Q: The target is thioredoxin 1 from Peptococcus, and the binder is a 91-residue miniprotein.

Target sequence: MMNISEMDQALFDERIQNNKETCIIVFTKESCNVCRKLEPIVDKLAAEYTAENKPVQFYHMDVLQPDARKIFKSWKLVGVPQTVFIREGEYVDALPGALNEAILRKEIDALINPKESFVDRLKGLFK

Starting binder: MKEYTITLKLPDDNGELWEFTVYFTVDDNDEVDAEVKDNSEFAPKVSEERLKNLARFIEFKVQEAIAEGVDLDDFEEYLDKDDIVFESDDN

Here is the predicted structure of the unmutated complex.
């Protein structure tokens, strides 16, 4: 992935825990065919959001690496691929599978602009 | 609405087999809902949050199978257990 940084434990500690970044972490493994469908979509969005100076960073972790596996387990995640959403250093949610571009845009935009009002939640219930 | 039940046996990182009952439904709009119950005889038990996350992963895999035209009676063979990252220690 050209526009996404690989994350090890040191970068995780710096960017997530210390700097309280808002970011996306994509967990994959090499043998995962569905991961190959997701990766180009996330890479495209990373390039777009970076070019537009959006306040979100994009990272990748290989679940076969010990650092990634330990973090993956700490969030109780099962199965790859996973797209993890972190807001100001805090785990928000994870979505499994090859998410399409529209879903990813919606979730990333919601991550950046996080305040759903009580009114907005009511609108979602009455769709 | 169609209903499906399968048994999923997963080895943990110690080689011990854990058993789950997977129940999923597919409605007329191909919307999938899954539930996973831990039926393992051996401790430790999988946390509720991990079971929820496994259920979400199964929903994704069922949706993928539908999109590829897989007969859901064959879903267990479709499911690549190697994509499931499962560990015995929930701590």
């Amino acid at each position: 992935m050209m526009n996404i940084s690989e994350m090890d434990q040191a970068l995780f500690d710096e960017r997530i825990q210390n700097n309280k970044e808002t970011c996306i972490i994509v967990f994959t493994k090499e043998s995962c065919n569905v991961c190959r469908k997701l990766e180009p979509i996330v890479d495209k969005l990373a390039a777009e959001y970076t070019a537009e100076n959006k306040p979100v960073q994009f990272y990748h972790m290989d679940v076969l690496q010990p650092d990634a596996r330990k973090i993956f387990k700490s969030w109780k995640l099962v199965g790859v691929p996973q797209t993890v959403f972190i807001r100001e250093g805090e785990y928000v949610d994870a979505l499994p599978g090859a998410l399409n571009e529209a879903i990813l845009r919606k979730e990333i935009d919601a991550l950046i602009n996080p305040k759903e009002s009580f009114v907005d939640r009511l609108k979602g219930l009455f769709k | 609405m169609k209903e499906y039940t399968i048994t999923l046996k997963l080895p943990d990182d110690n080689g011990e087999l854990w058993e789950f009952t997977v129940y999923f439904t597919v409605d007329d709009n191909d919307e999938v809902d899954a539930e996973v119950k831990d039926n393992s005889e051996f401790a430790p038990k999988v946390s509720e949050e991990r079971l929820k996350n496994l259920a979400r992963f199964i929903e994704f895999k069922v949706q993928e199978a539908i999109a590829e035209g897989v007969d859901l009676d064959d879903f267990e063979e479709y499911l690549d257990k190697d994509d499931i990252v499962f560990e015995s220690d929930d701590n």

How does the starting design sit on the target?

A: All structures and binding effects described here come from computation, not experiment. The binder's first helix runs across target K76, V78, G79 and P96, forming salt bridges with target D93 and K37. Its acidic C-terminal tail pairs with the backbone of target V80 and reaches the target's positively charged K29, R69 and K73.

Q: In the helix, binder R50 rests against target K76 and V78. What does R50M do?

A: It is predicted to be neutral and is not kept. Methionine still touches K76 but leaves V78, suggesting that neither the charge nor the V78 contact is essential.

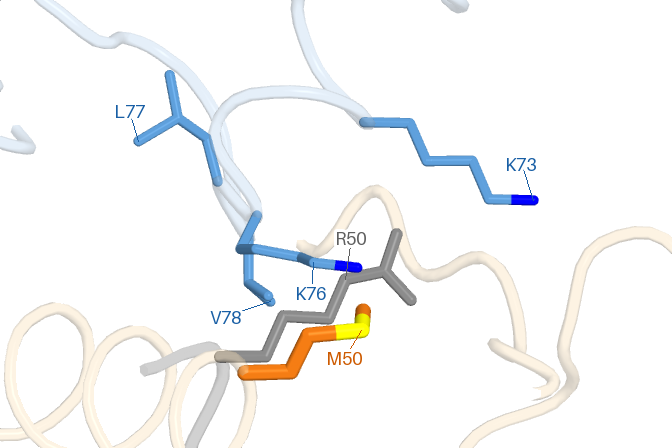
R50M near target K73, K76, L77 and V78, with the old side chain in gray, the new one in orange and target residues in blue. Dashes in these pictures mark polar contacts in a single prediction; some don't hold up in repeat predictions, and the text doesn't count them.

Q: Binder F57, also in the helix, lies over target G79. What about F57R?

A: Predicted binding is much weaker, and the complex cannot be modelled with confidence. Glycine leaves its backbone open for a flat ring to cover, and arginine probably brings a charge into a spot that cannot accommodate it.

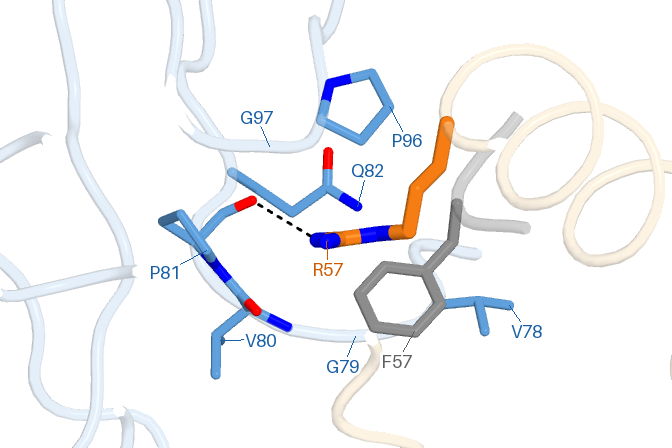
F57R beside target V78, G79, V80 and P96.

Q: Further along the helix, binder E68 forms a salt bridge with target K37. How does E68S fare?

A: The calculation shows no real preference, so the starting design stays. Serine makes no lasting target contact, and binder D82 loses its salt bridge to target K29 and hydrogen bond to target S31. These interactions appear dispensable.

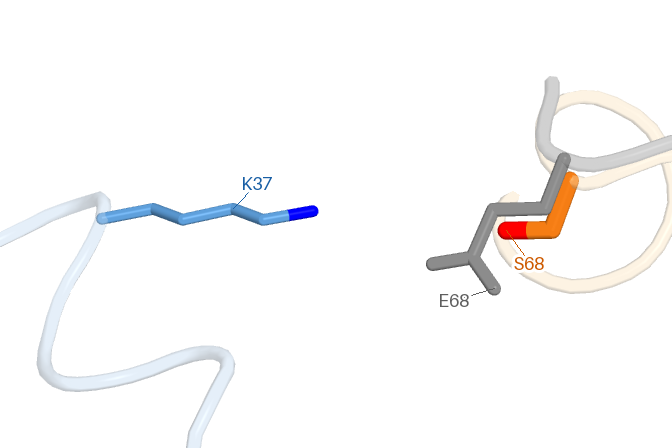
E68S and target K37.

Q: In the tail, binder V85 sits among target V63, F72 and V80. What happens with V85L?

A: This mutation is predicted to improve binding, and the variant becomes the current lead. Leucine touches target V63, R69 and F72, and its backbone hydrogen-bonds to that of target V78. Binder D83 takes over the salt bridge to target K29 from binder D82. The longer side chain may fit this nonpolar patch better and reseat the tail.

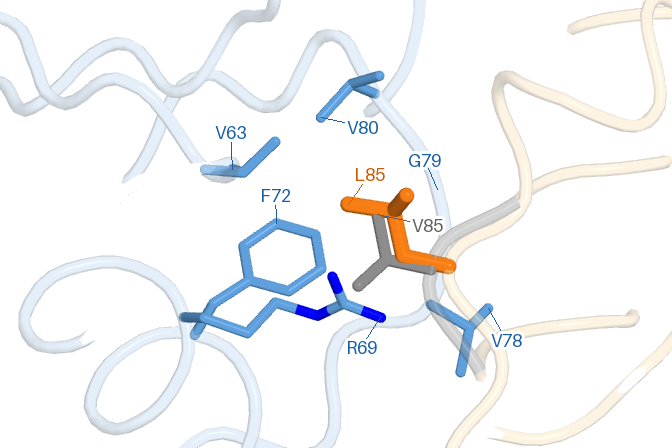
V85L among target V63, R69, F72, V78 and V80.

Q: Next door, binder F86 only grazes target R69. What does F86Q do to the current lead?

A: It is disfavored by the calculation. Glutamine finds no stable partner, binder D83 loses its packing against target C32 and V80, and binder E68 parts from target K37. The ring may help position the tail despite its minimal target contact.

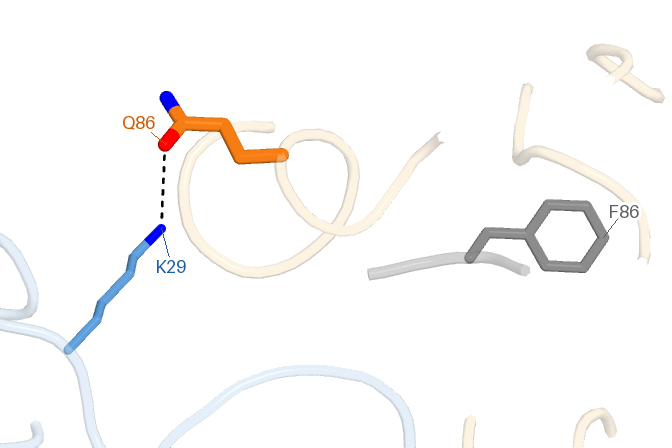
F86Q near target K29, with the old binder superimposed on the new pose.

Q: Binder F57 now covers target G79 and V80. What about F57S?

A: Predicted binding is weaker. Serine hydrogen-bonds to the backbone of target V78 but gives up the ring's packing. Together with the arginine result, this suggests that the position needs a broad nonpolar surface.

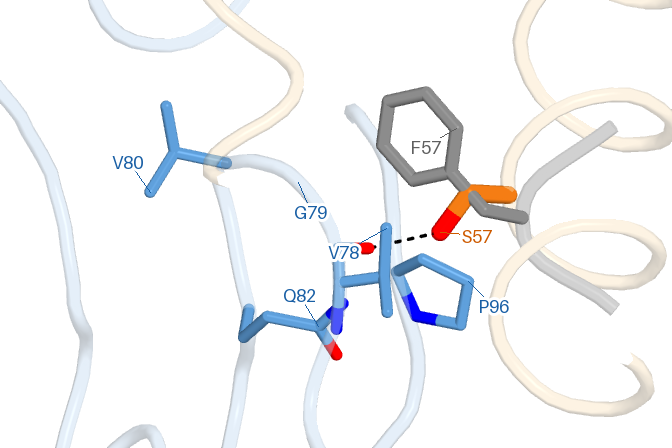
F57S beside target V78, G79, V80 and P96.

Q: In the tail, binder D83 forms a salt bridge with target K29, touches target C32 and V80, and pairs with the V80 backbone. How does D83I fare?

A: It is computed to be strongly unfavorable, leaving no reliable docked arrangement. Isoleucine cannot pair with the lysine's charge, and its branched bulk may also disturb the backbone pairing.

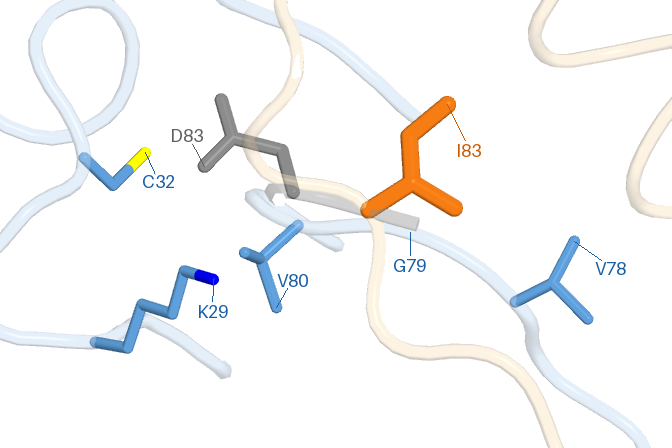
D83I near target K29, C32 and V80.

Q: Binder D13, in an early loop, has no persistent target contact. What does D13F do?

A: It is predicted to be beneficial and joins V85L in the current lead. The ring lies against target R69, plausibly because aromatic faces suit arginine's flat, charged group. Binder R50 also gains a hydrogen bond to the target K73 backbone, while binder L85 moves from target F72 toward target K29.

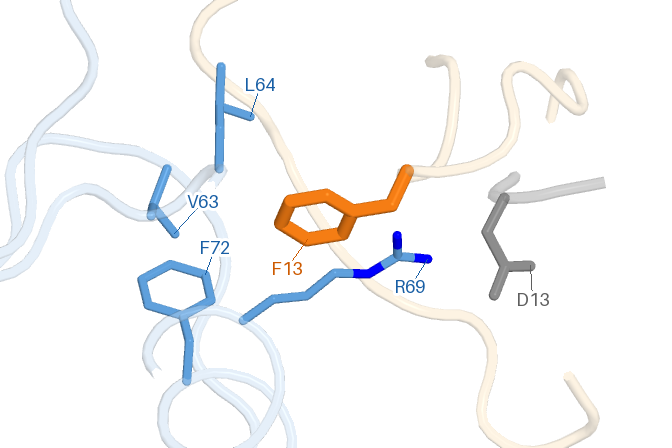
D13F near target V63, L64, R69 and F72.

Q: In the helix, binder R56 forms a salt bridge with target D93, hydrogen-bonds to the target A94 backbone and rests on target P96. What about R56K?

A: The change is predicted to impair binding. Lysine retains these contacts, although binder L85 leaves target K29, so the contacts offer little explanation. Arginine's wider, planar head may hold this strand with better geometry.

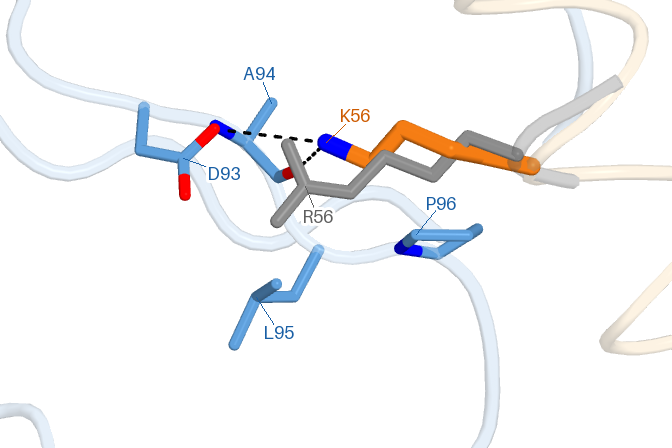
R56K beside target D93, A94, L95 and P96.

Q: In the tail, binder E87 forms a salt bridge with target R69 and leans on target K73. What happens with E87D?

A: Predicted binding is much stronger, and E87D enters the current lead alongside V85L and D13F. Aspartate keeps the same partners, but binder D89 switches its salt bridge from target K76 to K73, and binder D90 settles against K76. Binder R50 no longer holds its charge close to that lysine. The shorter side chain may align the acidic tail better with the target's positive charges.

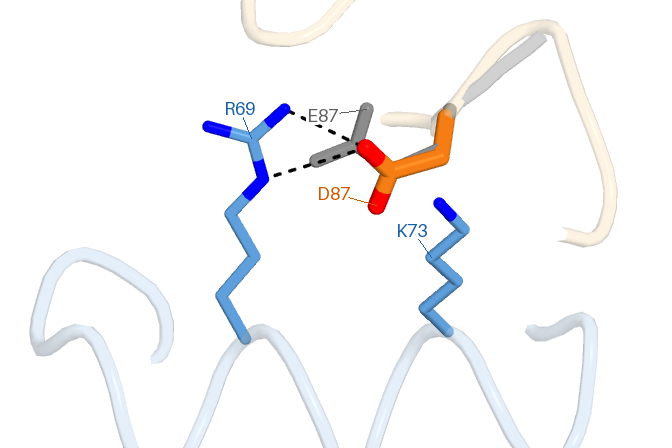
E87D with target R69 and K73.

Q: In the helix, binder F60 now touches target P96 and F126. What does F60Y do?

A: Predicted binding is essentially unchanged, and phenylalanine stays. Tyrosine keeps P96 but loses F126. Either ring seems able to cover the proline, with no evident benefit from the hydroxyl.

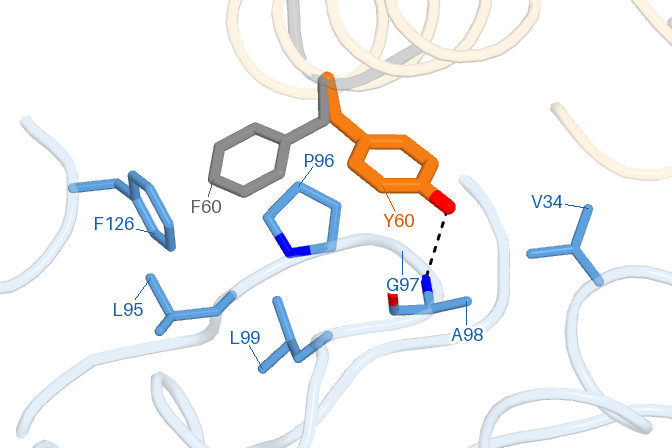
F60Y near target V34, P96, G97 and F126.

Q: The binder's terminal residue, N91, hydrogen-bonds through its backbone to target K73. How does N91D fare?

A: It is computed to be unfavorable. Aspartate forms a salt bridge with K73, but binder D89 shifts from K73 back to target K76, and binder D90 loses its packing there. The extra acid may simply compete for a lysine that already has a partner.

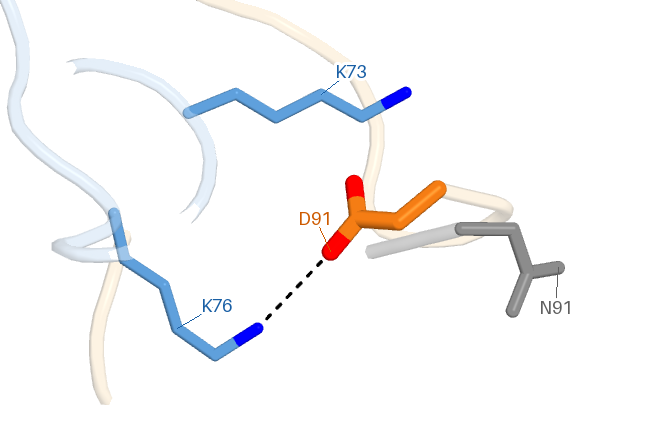
N91D with target K73 and K76.

Q: Binder A67, in the helix, makes no lasting contact with the target. What about A67E?

A: The calculation strongly disfavors it. Glutamate also finds no target partner, and binder D89 loses its salt bridge with target K73. The contacts hardly explain so large an effect, though another acid beside binder E68 might unsettle the helix.

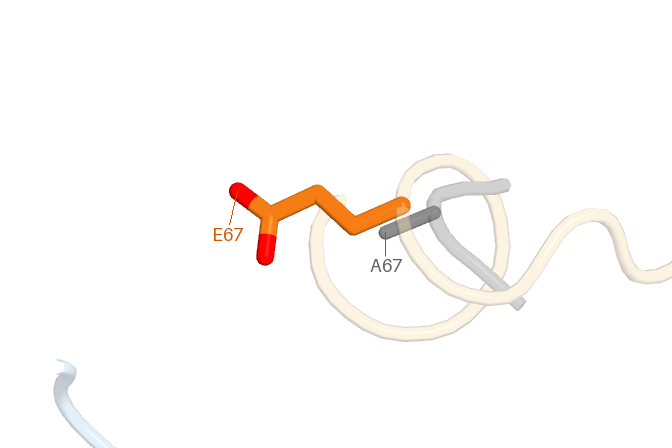
A67E, with no target residue close enough to be drawn.

Q: Near the start of the helix, binder E49 rests against target K76. What does E49W do?

A: It is computed to be neutral, so the current lead stands. Tryptophan also rests on K76, while binder D90 loses contact with that lysine. The position seems to tolerate very different side chains.

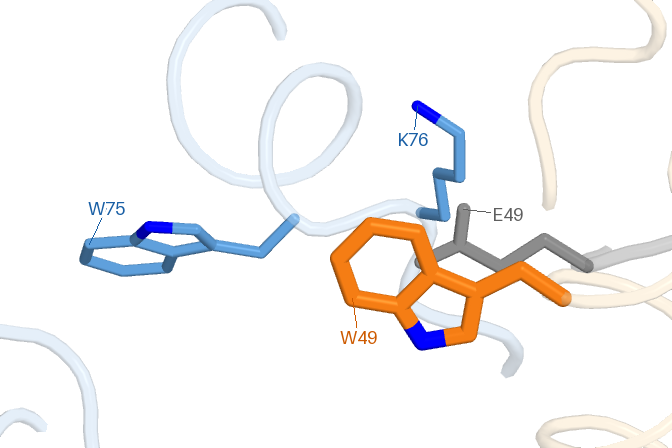
E49W beside target W75 and K76.

Q: In the current lead, binder F86 lies against target V78. What happens with F86K?

A: It is predicted to impair binding severely. Lysine makes no stable target contact, binder N53 loses its packing on V78, and binder L85 shifts back toward target V63 and F72. As with glutamine, removing the ring probably loosens the tail, and a positive charge may be especially ill-suited to this lysine-rich surface.

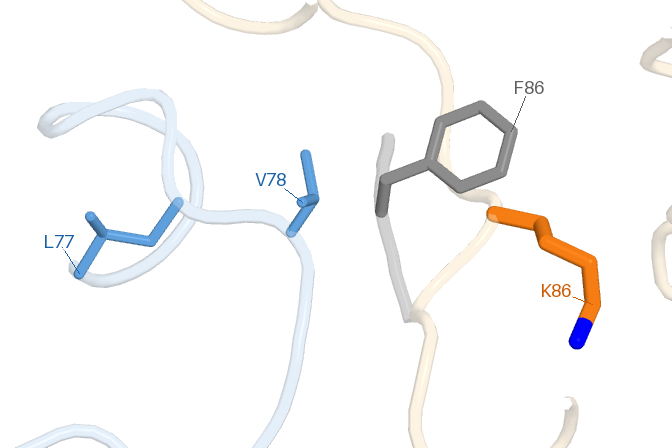
F86K near target L77 and V78.

Q: Binder E68 has its salt bridge with target K37 in the current lead. What about E68M?

A: Predicted binding is far weaker. Methionine only brushes K37, and binder F60 picks up target L95. Serine gave up the same salt bridge without penalty in the starting design, so that loss alone is an unlikely cause. A long nonpolar side chain may be unsuitable here, or the position may matter more in the current lead.

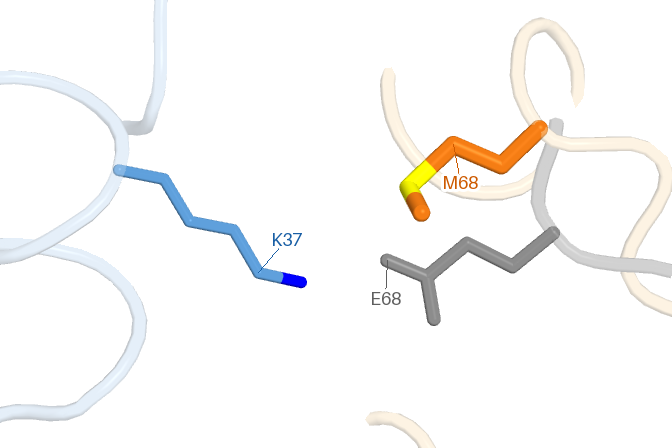
E68M and target K37.

Q: Binder N14, next to F13 in the early loop, makes only glancing contact with target R69. How does N14K fare?

A: It is predicted to be highly deleterious. Lysine has no lasting target contact. Binder F57 leaves target P96, binder F86 leaves target V78, and binder L85 loses its backbone pairing with target G79. Repulsion from R69 or an altered loop shape could be responsible.

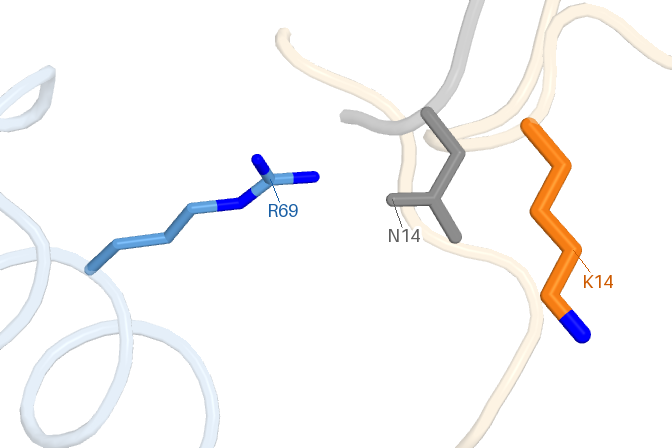
N14K and target R69.

Q: Binder R56 still engages target D93, A94 and P96. What does R56Y do?

A: Computed binding is much weaker. Tyrosine keeps the P96 contact but loses the D93 salt bridge and A94 hydrogen bond, and binder L85 again parts from the target G79 backbone. Since lysine costs less, the position probably needs a positive charge and is best served by arginine's shape.

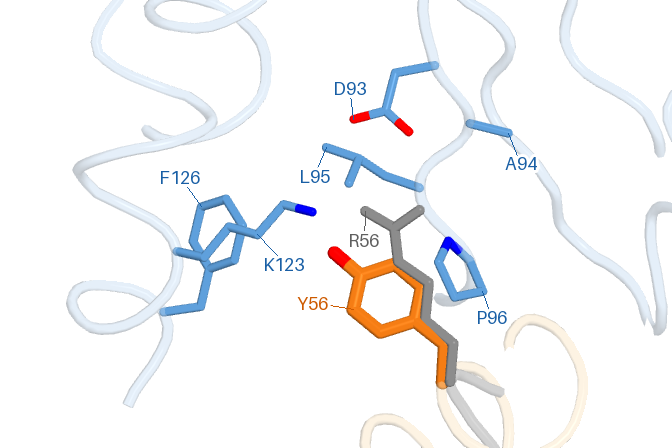
R56Y near target D93, A94, P96 and F126.

Q: Which design is best overall?

A: The calculation favors D13F+V85L+E87D, which has a confidently modelled interface and much stronger predicted binding than the starting design.

Final binder: MKEYTITLKLPDFNGELWEFTVYFTVDDNDEVDAEVKDNSEFAPKVSEERLKNLARFIEFKVQEAIAEGVDLDDFEEYLDKDDILFDSDDN

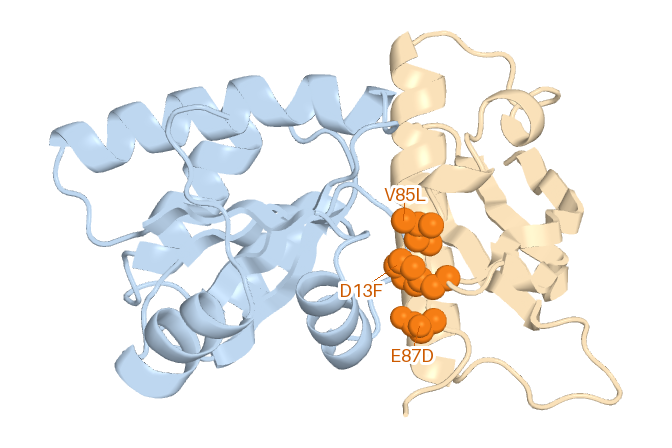
The final complex, with the target in pale blue, the binder in pale orange and the side chains that differ from the start as orange spheres.

Q: What does this target want from a binder?

A: On the binder's helix, the predictions favor arginine at 56 to engage target D93 and A94, and phenylalanine at 57 to cover target G79, V80 and P96. Either phenylalanine or tyrosine serves at 60, while 49 and 50 appear more permissive.

In the binder's tail, they favor aspartate at 83 facing target K29, leucine at 85 beside target V80, and phenylalanine at 86 against target V78, with backbone pairing along target G79 and V80. Target R69 is best met by the short acid at binder 87 and a ring at binder 13.

The predictions disfavor polar or charged replacements for the binder's rings at 57 and 86, replacing R56 or D83, lysine at 14 and methionine at 68. Although the target surface is rich in positive charge, extra acids at binder 67 and 91 are also disfavored, so the placement of negative charge appears to matter more than its amount.